Design review: a nanobody against a DUF2007 domain-containing protein

The target was a DUF2007 domain-containing protein from Alphaproteobacteria, and the binder was a 118-residue nanobody. Residues are numbered sequentially along each chain as shown, not by an antibody scheme.

Target sequence: MRELLRTNDLVRLSYLEALLKAESIEVMILDGHTSVLEGSAGAIPRRLMVDEEDYHAARQTLEAVGERLDER

Starting binder sequence: EVQLVESGGGLVQPGGSLRLSCAASDYISSFLAVGWYRQAPGKGREFVAAIPRNGRTVYADSVKGRFTISRDNSKNTVYLQMNSLRAEDTAVYYCAAYSPDYSSSFYWGQGTQVTVSS

Structure prediction before any mutation:
């Protein structure tokens, strides 16, 4: 599984999850409680994860609708 | 500031239909997506349907085949056609516009009540 993005915005996550599922891309949302990555925020962000084989297709799907993702 | 105004809600019997409208104060083509969420009493806001800017409609599994989202750019309006309504579709329906403006990702309407009851 490879991370596409992190956010605490559950509304955005539900949209992006539906978007990727419509392209037949399996997704997993990991609770931030499994990762201690926040340095100063009170909330641990959730992670939108896809299979490694789907990463580039998922990235292209999100970028086609205007999402900006970090470079790998 | 973006304003969204929903209309078309009401009381309908199971199996019935309603058409919701959402009029926007700014061009809907300027958003990354426009769509609908709903909130039933005691629950969080649930994704229903969206039109991303690439035009490829997206639906929650619970409404696929029953609901159709569309837009009319000349009227700056987004529609949600709801067919085969069920009691579990009862909720306040919110129009949403997605723009990752750094102070807020989403703009919301005031909501319109849909009640499905015999």
């Amino acid at each position: 599984m490879r991370e596409l993005l992190r956010t605490n915005d559950l509304v955005r996550l539900s949209y992006l999850e539906a978007l990727l599922k419509a392209e037949s891309i399996e997704v997993m949302i990991l609770d931030g409680h499994t990762s201690v990555l926040e340095g100063s925020a009170g909330a641990i962000p959730r992670r939108l994860m896809v299979d490694e084989e789907d990463y580039h297709a998922a990235r292209q799907t999100l970028e086609a609708v205007g999402e900006r993702l970090d470079e790998r | 500031e973006v304003q969204l105004v929903e209309s078309g809600g009401g009381l309908v019997q199971p199996g019935g239909s309603l058409r919701l409208s959402c009029a926007a104060s700014d061009y809907i083509s300027s958003f990354l997506a426009v769509g609908w969420y709903r909130q039933a009493p005691g629950k969080g806001r649930e994704f229903v349907a969206a039109i991303p800017r690439n035009g490829r409609t997206v639906y929650a599994d619970s409404v696929k085949g029953r609901f159709t989202i569309s837009r009319d750019n000349s009227k700056n309006t987004v529609y949600l056609q709801m067919n085969s309504l069920r009691a579990e579709d009862t909720a306040v329906y919110y129009c949403a516009a997605y723009s990752p403006d750094y102070s807020s990702s989403f703009y919301w309407g005031q909501g319109t009540q849909v009640t499905v009851s015999s």

The structures and binding changes reported here are a computational model's predictions, not laboratory observations. Each candidate was built on the working design, meaning the best one so far. Where mutations came together, the result belongs to the group.

The starting nanobody was modeled against a mostly helical surface of the target. Its framework residues Y37, F47 and W108 sat around target V11, S14, Y15 and A18. In CDR1, L32 packed against target G66 and A33 against target Y15. In CDR2, A50 and P52 also met Y15, P52 reached V65, V58 covered L19, and R56 formed a salt bridge with E23. In CDR3, Y98 hydrogen-bonded to target R12 and E67 and packed on Y15 and E67, while F106 lay against V11 and R12.

1. Under L32S, R53Q, N54H and S105K, predicted affinity for the target went down. In CDR1, L32 had packed on target G66; S32 kept only a glancing contact with V65. In CDR2, Q53 made no steady contact, just like R53, and H54 stayed as loosely placed near A64 and V65 as N54 had been. In CDR3, S105 had brushed target D9, and K105 lost even that. The small, polar serine probably gave up nonpolar contact that leucine had supplied. The working design stayed as it was.

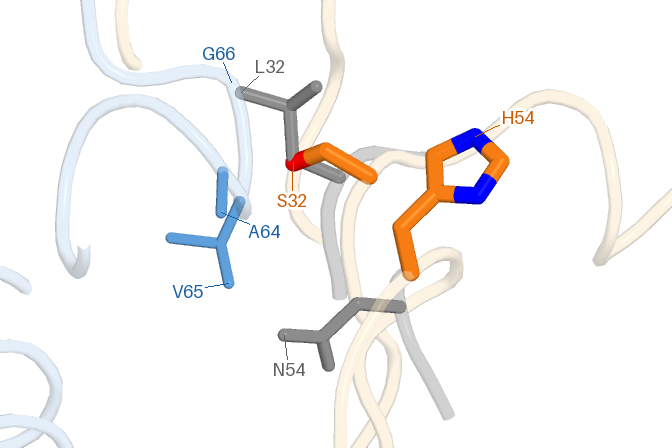
Close-up of L32S and N54H on the binder, with target residues A64, V65 and G66; old side chains are gray, new ones orange and target residues blue. Only one of the repeated predictions is pictured each time, with dashes for its possible hydrogen bonds; the text counts only contacts that most of the models share.

2. Our model estimated that A33R, V58L, Y98F and S105V greatly diminished binding. It gave no dependable placement for this candidate, so its new contacts cannot be read. At stake were A33's packing on target Y15 in CDR1, V58's packing on L19 in CDR2, and Y98's hydrogen bonds to R12 and E67 in CDR3. Phenylalanine keeps tyrosine's ring but lacks its hydroxyl, so F98 could not have made those side-chain hydrogen bonds, a likely part of the loss. None of the four was carried forward.

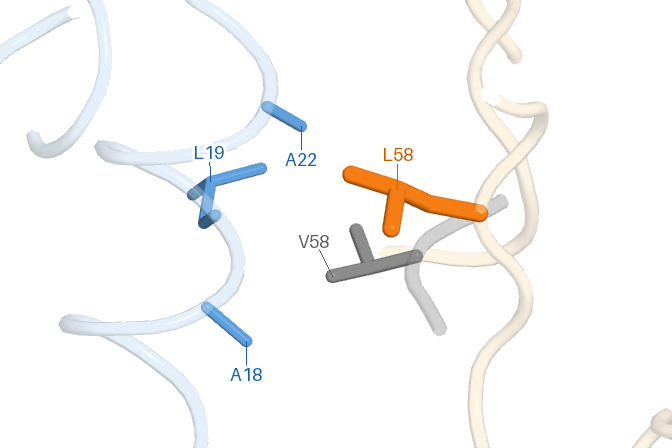
Close-up of V58L in CDR2, with target residues A18, L19 and A22.

3. In our computational screen, P52A, R56N, V58L and F106V were predicted to weaken binding by a wide margin. Again the binder could not be placed with confidence. Three of these positions are in CDR2: P52 had packed on target Y15 and V65, R56 had paired with E23, and V58 had covered L19. In CDR3, F106 had packed on V11 and R12. Asparagine carries no charge, so the salt bridge to E23 was no longer available, which may have contributed. The working design did not change.

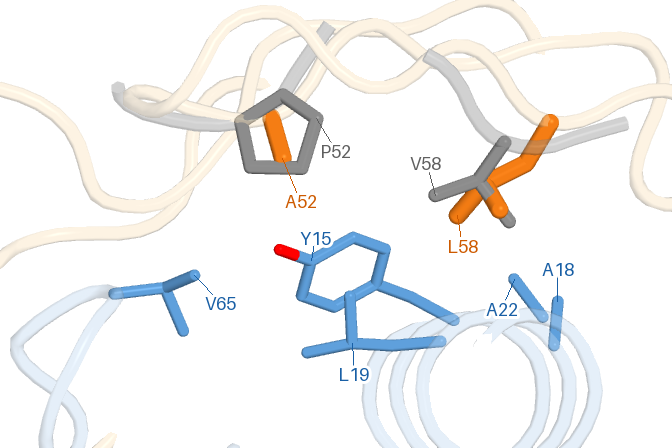
Close-up of V58L and P52A in CDR2, with target residues Y15, A18, L19, A22 and V65.

4. Relative to the working design, L32R, P52L, R56G and Y98L were predicted to weaken the association with the target. The drop was plain rather than large, though the modeled pose was too uncertain to show what replaced the old contacts. Those had been L32 on target G66, P52 on Y15 and V65, R56 with E23, and Y98 with R12, Y15 and E67. Glycine has no side chain to pair with E23, and leucine cannot hydrogen-bond through its side chain; both losses plausibly mattered. All four mutations were dropped.

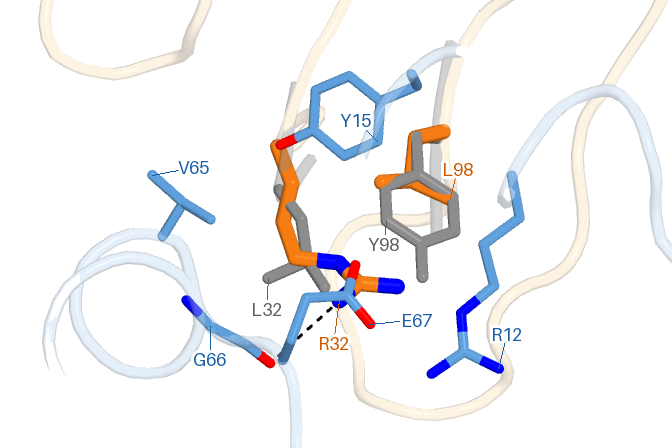
Close-up of Y98L and L32R on the binder, with target residues R12, Y15, V65, G66 and E67.

5. The modeled complex suggested that L32T, R53S, V58K and Y98H, versus the working design, greatly loosened binding to the target. No trustworthy pose emerged. R53 had made no steady contact, so the established interactions at risk were L32's with target G66, V58's with L19, and Y98's with R12, Y15 and E67. Putting a charged lysine where valine had packed on the nonpolar L19 was probably unfavorable. The working design was retained.

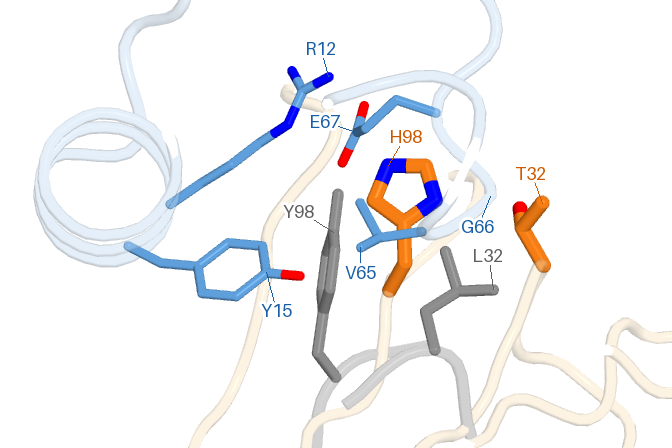
Close-up of Y98H and L32T on the binder, with target residues R12, Y15, V65, G66 and E67.

6. Next came the binder carrying R53S, S99G, Y102P and F106Y, which was predicted to match the working design in binding the target. In CDR2, S53 lightly touched target A64 and V65, where R53 had held nothing steadily. In CDR3, G99 was as free of contact as S99, P102 gained packing on E67, and Y98 lost its own packing there. Y106 still packed on V11 and R12, as F106 had; keeping an aromatic ring likely preserved that contact. With no predicted gain, the group was not carried forward.

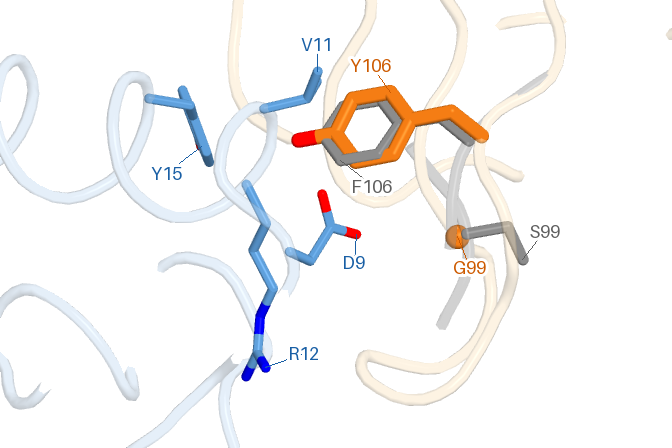
Close-up of F106Y and S99G in CDR3, with target residues D9, V11, R12 and Y15.

7. Under L32I, N54I, Y98R and S105E, predicted affinity for the target went down sharply. The interface could not be modeled reliably. N54 and S105 had made only faint contacts, with target A64 and V65 and with D9 respectively. L32 and Y98 had done more, against G66 and against R12, Y15 and E67. Arginine at 98 would bring positive charge toward target R12, and that repulsion may have hurt. The working design stood.

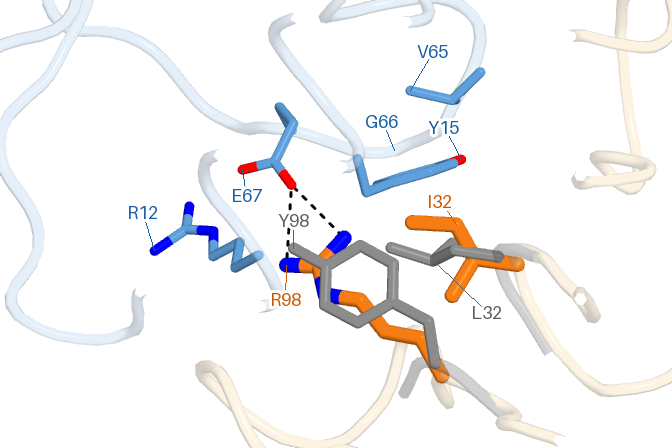
Close-up of Y98R and L32I on the binder, with target residues R12, Y15, V65, G66 and E67.

8. Our model estimated that L32I, R53L, Y98N and S105G strongly diminished binding. As before, no firm placement was available. Y98 had both packed on target Y15 and E67 and hydrogen-bonded to R12 and E67. Asparagine is polar but much smaller and has no aromatic ring, so it probably could not replace that mix of contacts. The other three changes, at L32 beside G66, at the contact-free R53 and at the lightly placed S105, cannot be judged separately. None was kept.

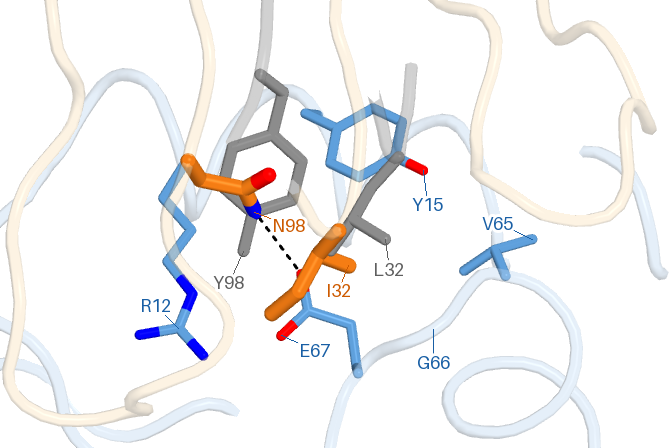
Close-up of Y98N and L32I on the binder, with target residues R12, Y15, V65, G66 and E67.

9. In our computational screen, A33S and P52R were predicted to strengthen binding by a wide margin. In CDR1, A33 had packed on target Y15, whereas S33 hydrogen-bonded to it. In CDR2, P52 had packed on Y15 and V65; R52 packed on L19 and V65 and formed a salt bridge with E23. Elsewhere, L32 gained packing on V65, Y37 exchanged its hydrogen bond to the V11 backbone for packing on Y15, and the backbone of F47 hydrogen-bonded to S14. Arginine's positive charge suits the acidic E23, a likely source of some of the gain. Both mutations were carried forward in the new working design.

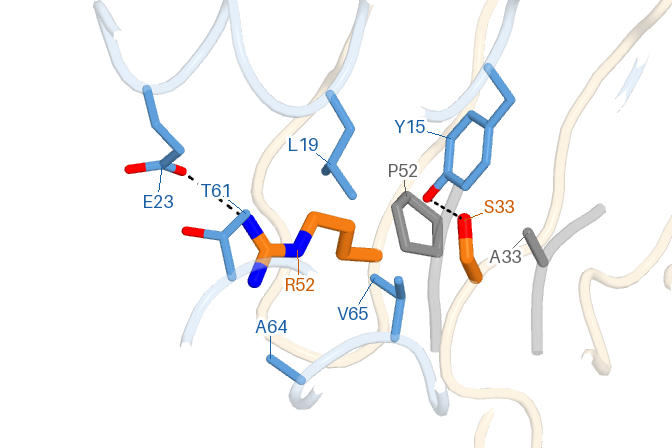
Close-up of P52R and A33S on the binder, with target residues Y15, L19, E23, T61, A64 and V65.

10. Relative to the working design, R56K, Y98E, S104Q and S105T were predicted to strengthen the association with the target. In CDR2, K56 kept the salt bridge with target E23 and added packing on A22 and a hydrogen bond to its backbone. In CDR3, E98 gave up Y98's hydrogen bonds to R12 and E67 but gained one to Y15, while still packing on Y15 and V65. Q104 went from no steady contact to hydrogen bonds with R12, E67 and the G66 backbone, plus packing on R12 and G66. T105 lost S105's packing on R12. Y102 now packed on A64 and G66, and F106 on Y15, although L32 and R52 lost contact with V65 and A50 lost contact with Y15. Glutamine's longer, polar side chain probably helped it reach these partners. All four mutations joined A33S and P52R in the working design.

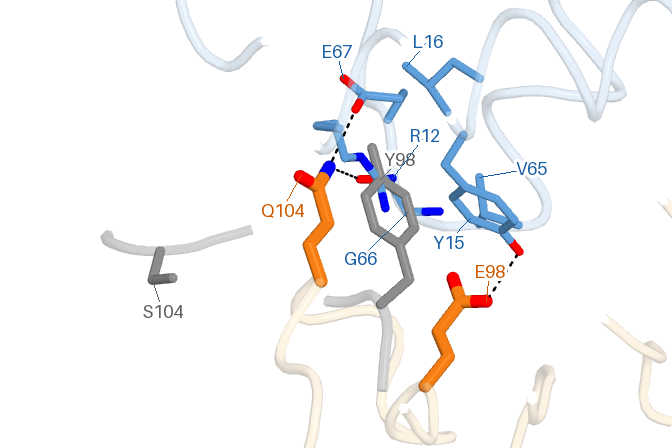
Close-up of Y98E and S104Q in CDR3, with target residues R12, Y15, L16, V65, G66 and E67.

11. The modeled complex suggested that S33F and R52Q, versus the working design, greatly loosened binding to the target. F33 packed on target Y15 instead of hydrogen-bonding to it. Q52 only grazed Y15, L19 and V65, and the salt bridge from R52 to E23 was gone. E98 left Y15 and V65 to pair with R12, and W108 regained packing on V11, but neither gain came with better predicted binding. Neutral glutamine cannot replace arginine's charge beside E23, a likely contributor. The working design was unchanged.

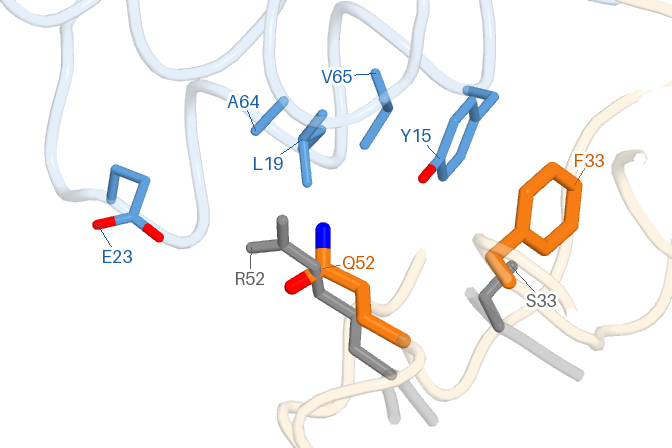
Close-up of R52Q and S33F on the binder, with target residues Y15, L19, E23, A64 and V65.

12. Next came the binder carrying Q104H and F106W, which was predicted to fall far short of the working design in binding the target. In CDR3, H104 packed on target E67 but made none of Q104's hydrogen bonds to R12, E67 and the G66 backbone. W106 had no steady contact, where F106 had packed on Y15. E98 also lost its contacts with Y15, and V58 its packing on A22, while W108 gained V11. The bulk of tryptophan may have disturbed this part of the loop. Neither mutation was kept.

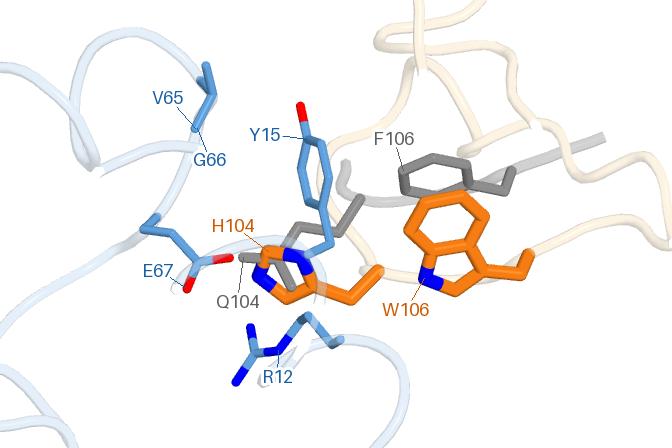
Close-up of Q104H and F106W in CDR3, with target residues R12, Y15, V65, G66 and E67.

13. Under L32F and Q104S, predicted affinity for the target went down sharply. No confident interface was modeled. By this stage L32 only skimmed target A64 and V65, whereas Q104 held R12, G66 and E67 through hydrogen bonds and packing. Serine, which is polar but short, probably could not span the same set of partners. The bulkier F32 may also have played a part, and the two effects cannot be separated. The working design remained in place.

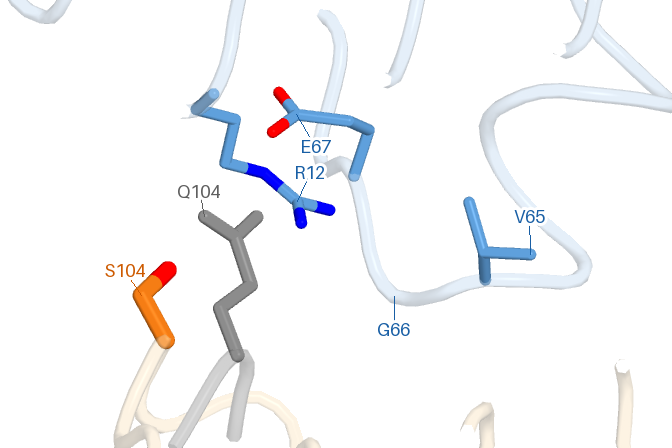
Close-up of Q104S in CDR3, with target residues R12, V65, G66 and E67.

14. Our model estimated that V58K and E98T strongly diminished binding. The pose was again unreliable. V58 had packed on target A18, L19 and A22, a nonpolar patch where lysine's charge is likely to be poorly suited. E98 had hydrogen-bonded to Y15 and packed on Y15 and V65; threonine is shorter and uncharged. Both original residues were retained.

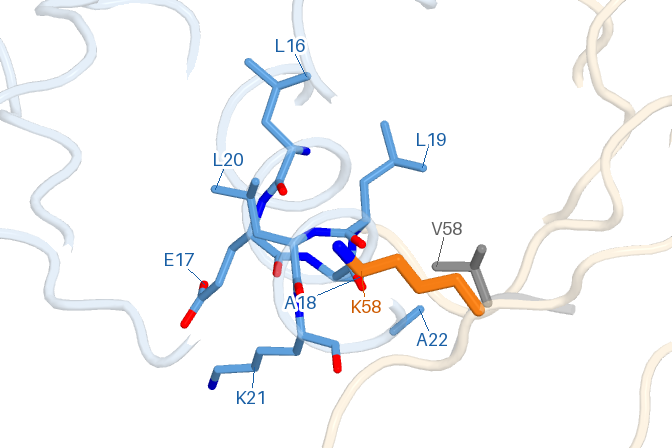
Close-up of V58K in CDR2, laid onto the earlier design's pose, with target residues L16, E17, A18, L19, L20, K21 and A22.

15. In our computational screen, S33G and Q104F were predicted to weaken binding by a wide margin. The model did not settle on a dependable arrangement. S33 had hydrogen-bonded to target Y15, and glycine has no side chain with which to do so. Q104 had hydrogen-bonded to R12, E67 and the G66 backbone. Phenylalanine offers an aromatic surface but no side-chain hydrogen bonds, so this polar network was probably lost. Neither mutation was carried forward.

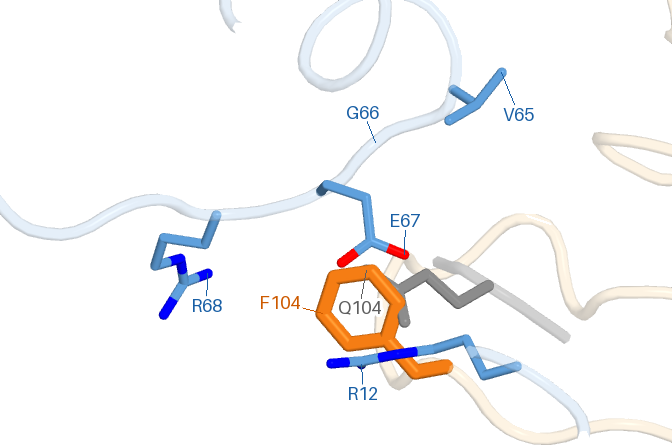
Close-up of Q104F in CDR3, with target residues R12, V65, G66, E67 and R68.

16. Relative to the working design, Y59K and E98Y were predicted to weaken the association with the target. K59 touched target A18 as lightly as Y59 had. Y98 kept its packing on Y15 and V65 but exchanged the hydrogen bond to Y15 for one to E67. Around it, L32 gained V65, P100 gained G66 and F106 gained V11, while Y102 lost A64 and G66 and Q104 lost its hydrogen bond to R12. The contacts do not clearly explain the result, since gains and losses were mixed. The working design kept Y59 and E98.

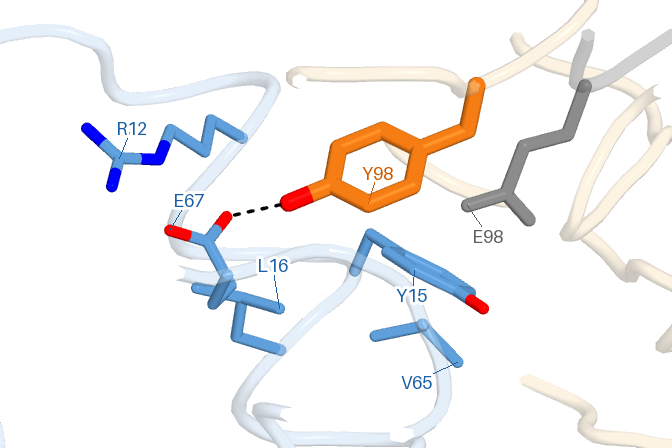
Close-up of E98Y in CDR3, with target residues R12, Y15, L16, V65 and E67.

17. The modeled complex suggested that K56G, E98Y, Y102D and Q104G, versus the working design, greatly loosened binding to the target. The pose was too uncertain for new contacts to be assigned. K56 had held target A22 and E23, E98 had held Y15 and V65, Y102 had packed on A64 and G66, and Q104 had joined R12, G66 and E67. Glycine at both 56 and 104 removed the side chains that made those polar contacts, which probably accounts for part of the loss. All four mutations were dropped.

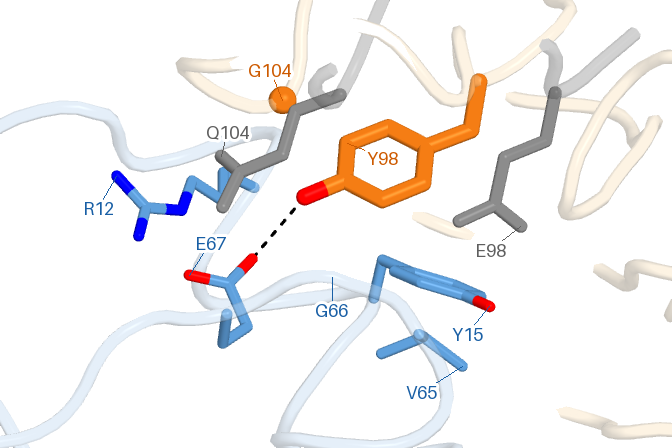
Close-up of E98Y and Q104G in CDR3, with target residues R12, Y15, V65, G66 and E67.

18. Next came the binder carrying S33Y, E98H, Y102Q and Q104N, which was predicted to fall far short of the working design in binding the target. No reliable pose was available. S33 and E98 had both hydrogen-bonded to target Y15, Y102 had packed on A64 and G66, and Q104 had engaged R12, G66 and E67. Asparagine has the same amide group as glutamine on a shorter side chain, so reach may matter at 104. The working design was not altered.

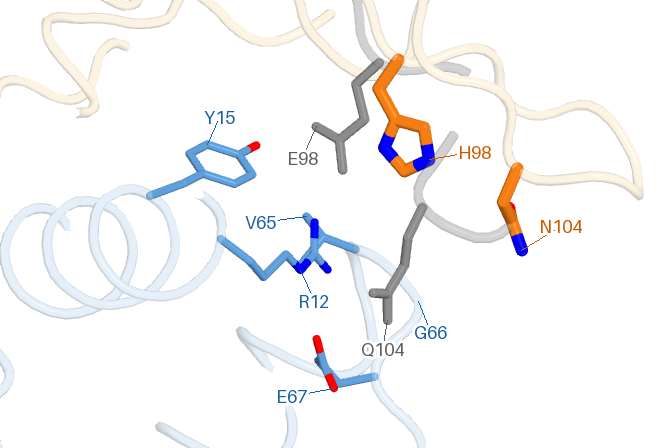
Close-up of Q104N and E98H in CDR3, laid onto the earlier design's pose, with target residues R12, Y15, V65, G66 and E67.

19. Under V58Y and Q104D, predicted affinity for the target went down sharply. The model again gave no confident placement. V58 had packed on target A18, L19 and A22, and tyrosine is much bulkier. Q104 had hydrogen-bonded to both R12 and E67; aspartate's negative charge could suit R12 but would be repelled by E67, a possible reason for the loss. Neither mutation was adopted.

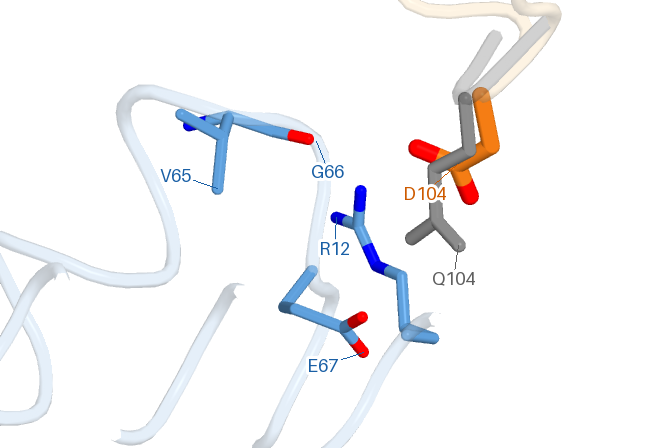
Close-up of Q104D in CDR3, laid onto the earlier design's pose, with target residues R12, V65, G66 and E67.

The best design overall was candidate 10, predicted to bind far better than the starting nanobody. It carried A33S, P52R, R56K, Y98E, S104Q and S105T.

Final binder sequence: EVQLVESGGGLVQPGGSLRLSCAASDYISSFLSVGWYRQAPGKGREFVAAIRRNGKTVYADSVKGRFTISRDNSKNTVYLQMNSLRAEDTAVYYCAAESPDYSQTFYWGQGTQVTVSS

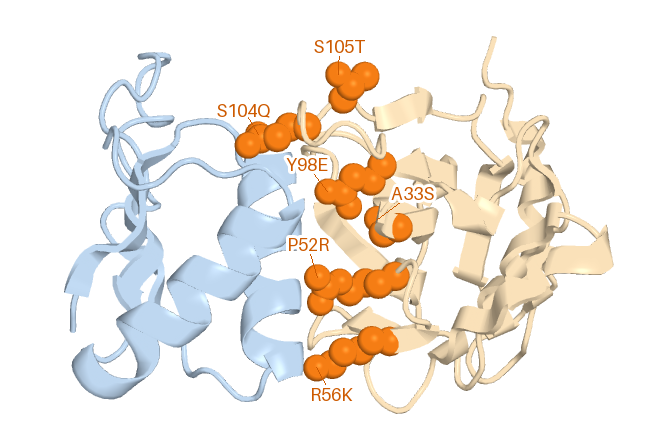
The whole final complex, with the target in pale blue, the binder in pale orange, and the side chains that differ from the start as orange spheres.

What this target wants from a binder, as far as the predictions go, is positive charge near E23, compact nonpolar packing along the helix, and a polar CDR3 contact at R12, G66 and E67. No mutation was tested alone, so each preference below remains provisional.

In CDR2, the predictions favor arginine at 52 and lysine at 56, both paired with target E23. Groups with alanine, leucine or glutamine at 52, or with asparagine or glycine at 56, all fared worse. They also favor keeping valine at 58 against A18, L19 and A22; leucine, lysine and tyrosine appeared there only in groups that lost badly.

In CDR1, they favor a small, polar serine at 33 beside Y15. Arginine, phenylalanine, tyrosine and glycine there all came in much weaker groups. Leucine 32 is worth keeping, but its own contribution is unclear, because every replacement came with other changes.

In CDR3, glutamine at 104 has the strongest support: histidine, serine, phenylalanine, glycine, asparagine and aspartate all appeared in groups predicted to be far worse. Glutamate at 98 belongs to the best design, but tyrosine served the earlier ones, so its advantage is less certain. Phenylalanine at 106 is a sound default. Tyrosine was tolerated there in one group, while valine and tryptophan appeared in groups that lost heavily. Tyrosine 102 packs on A64 and G66 in the best design and is also worth keeping.

The framework contributes too: Y37 and F47 pack around V11, S14, Y15 and A18, and D61 forms a salt bridge with target K21. The predictions advise against removing the positive charges near E23, putting charge or bulk at 58, or shortening the side chain at 104.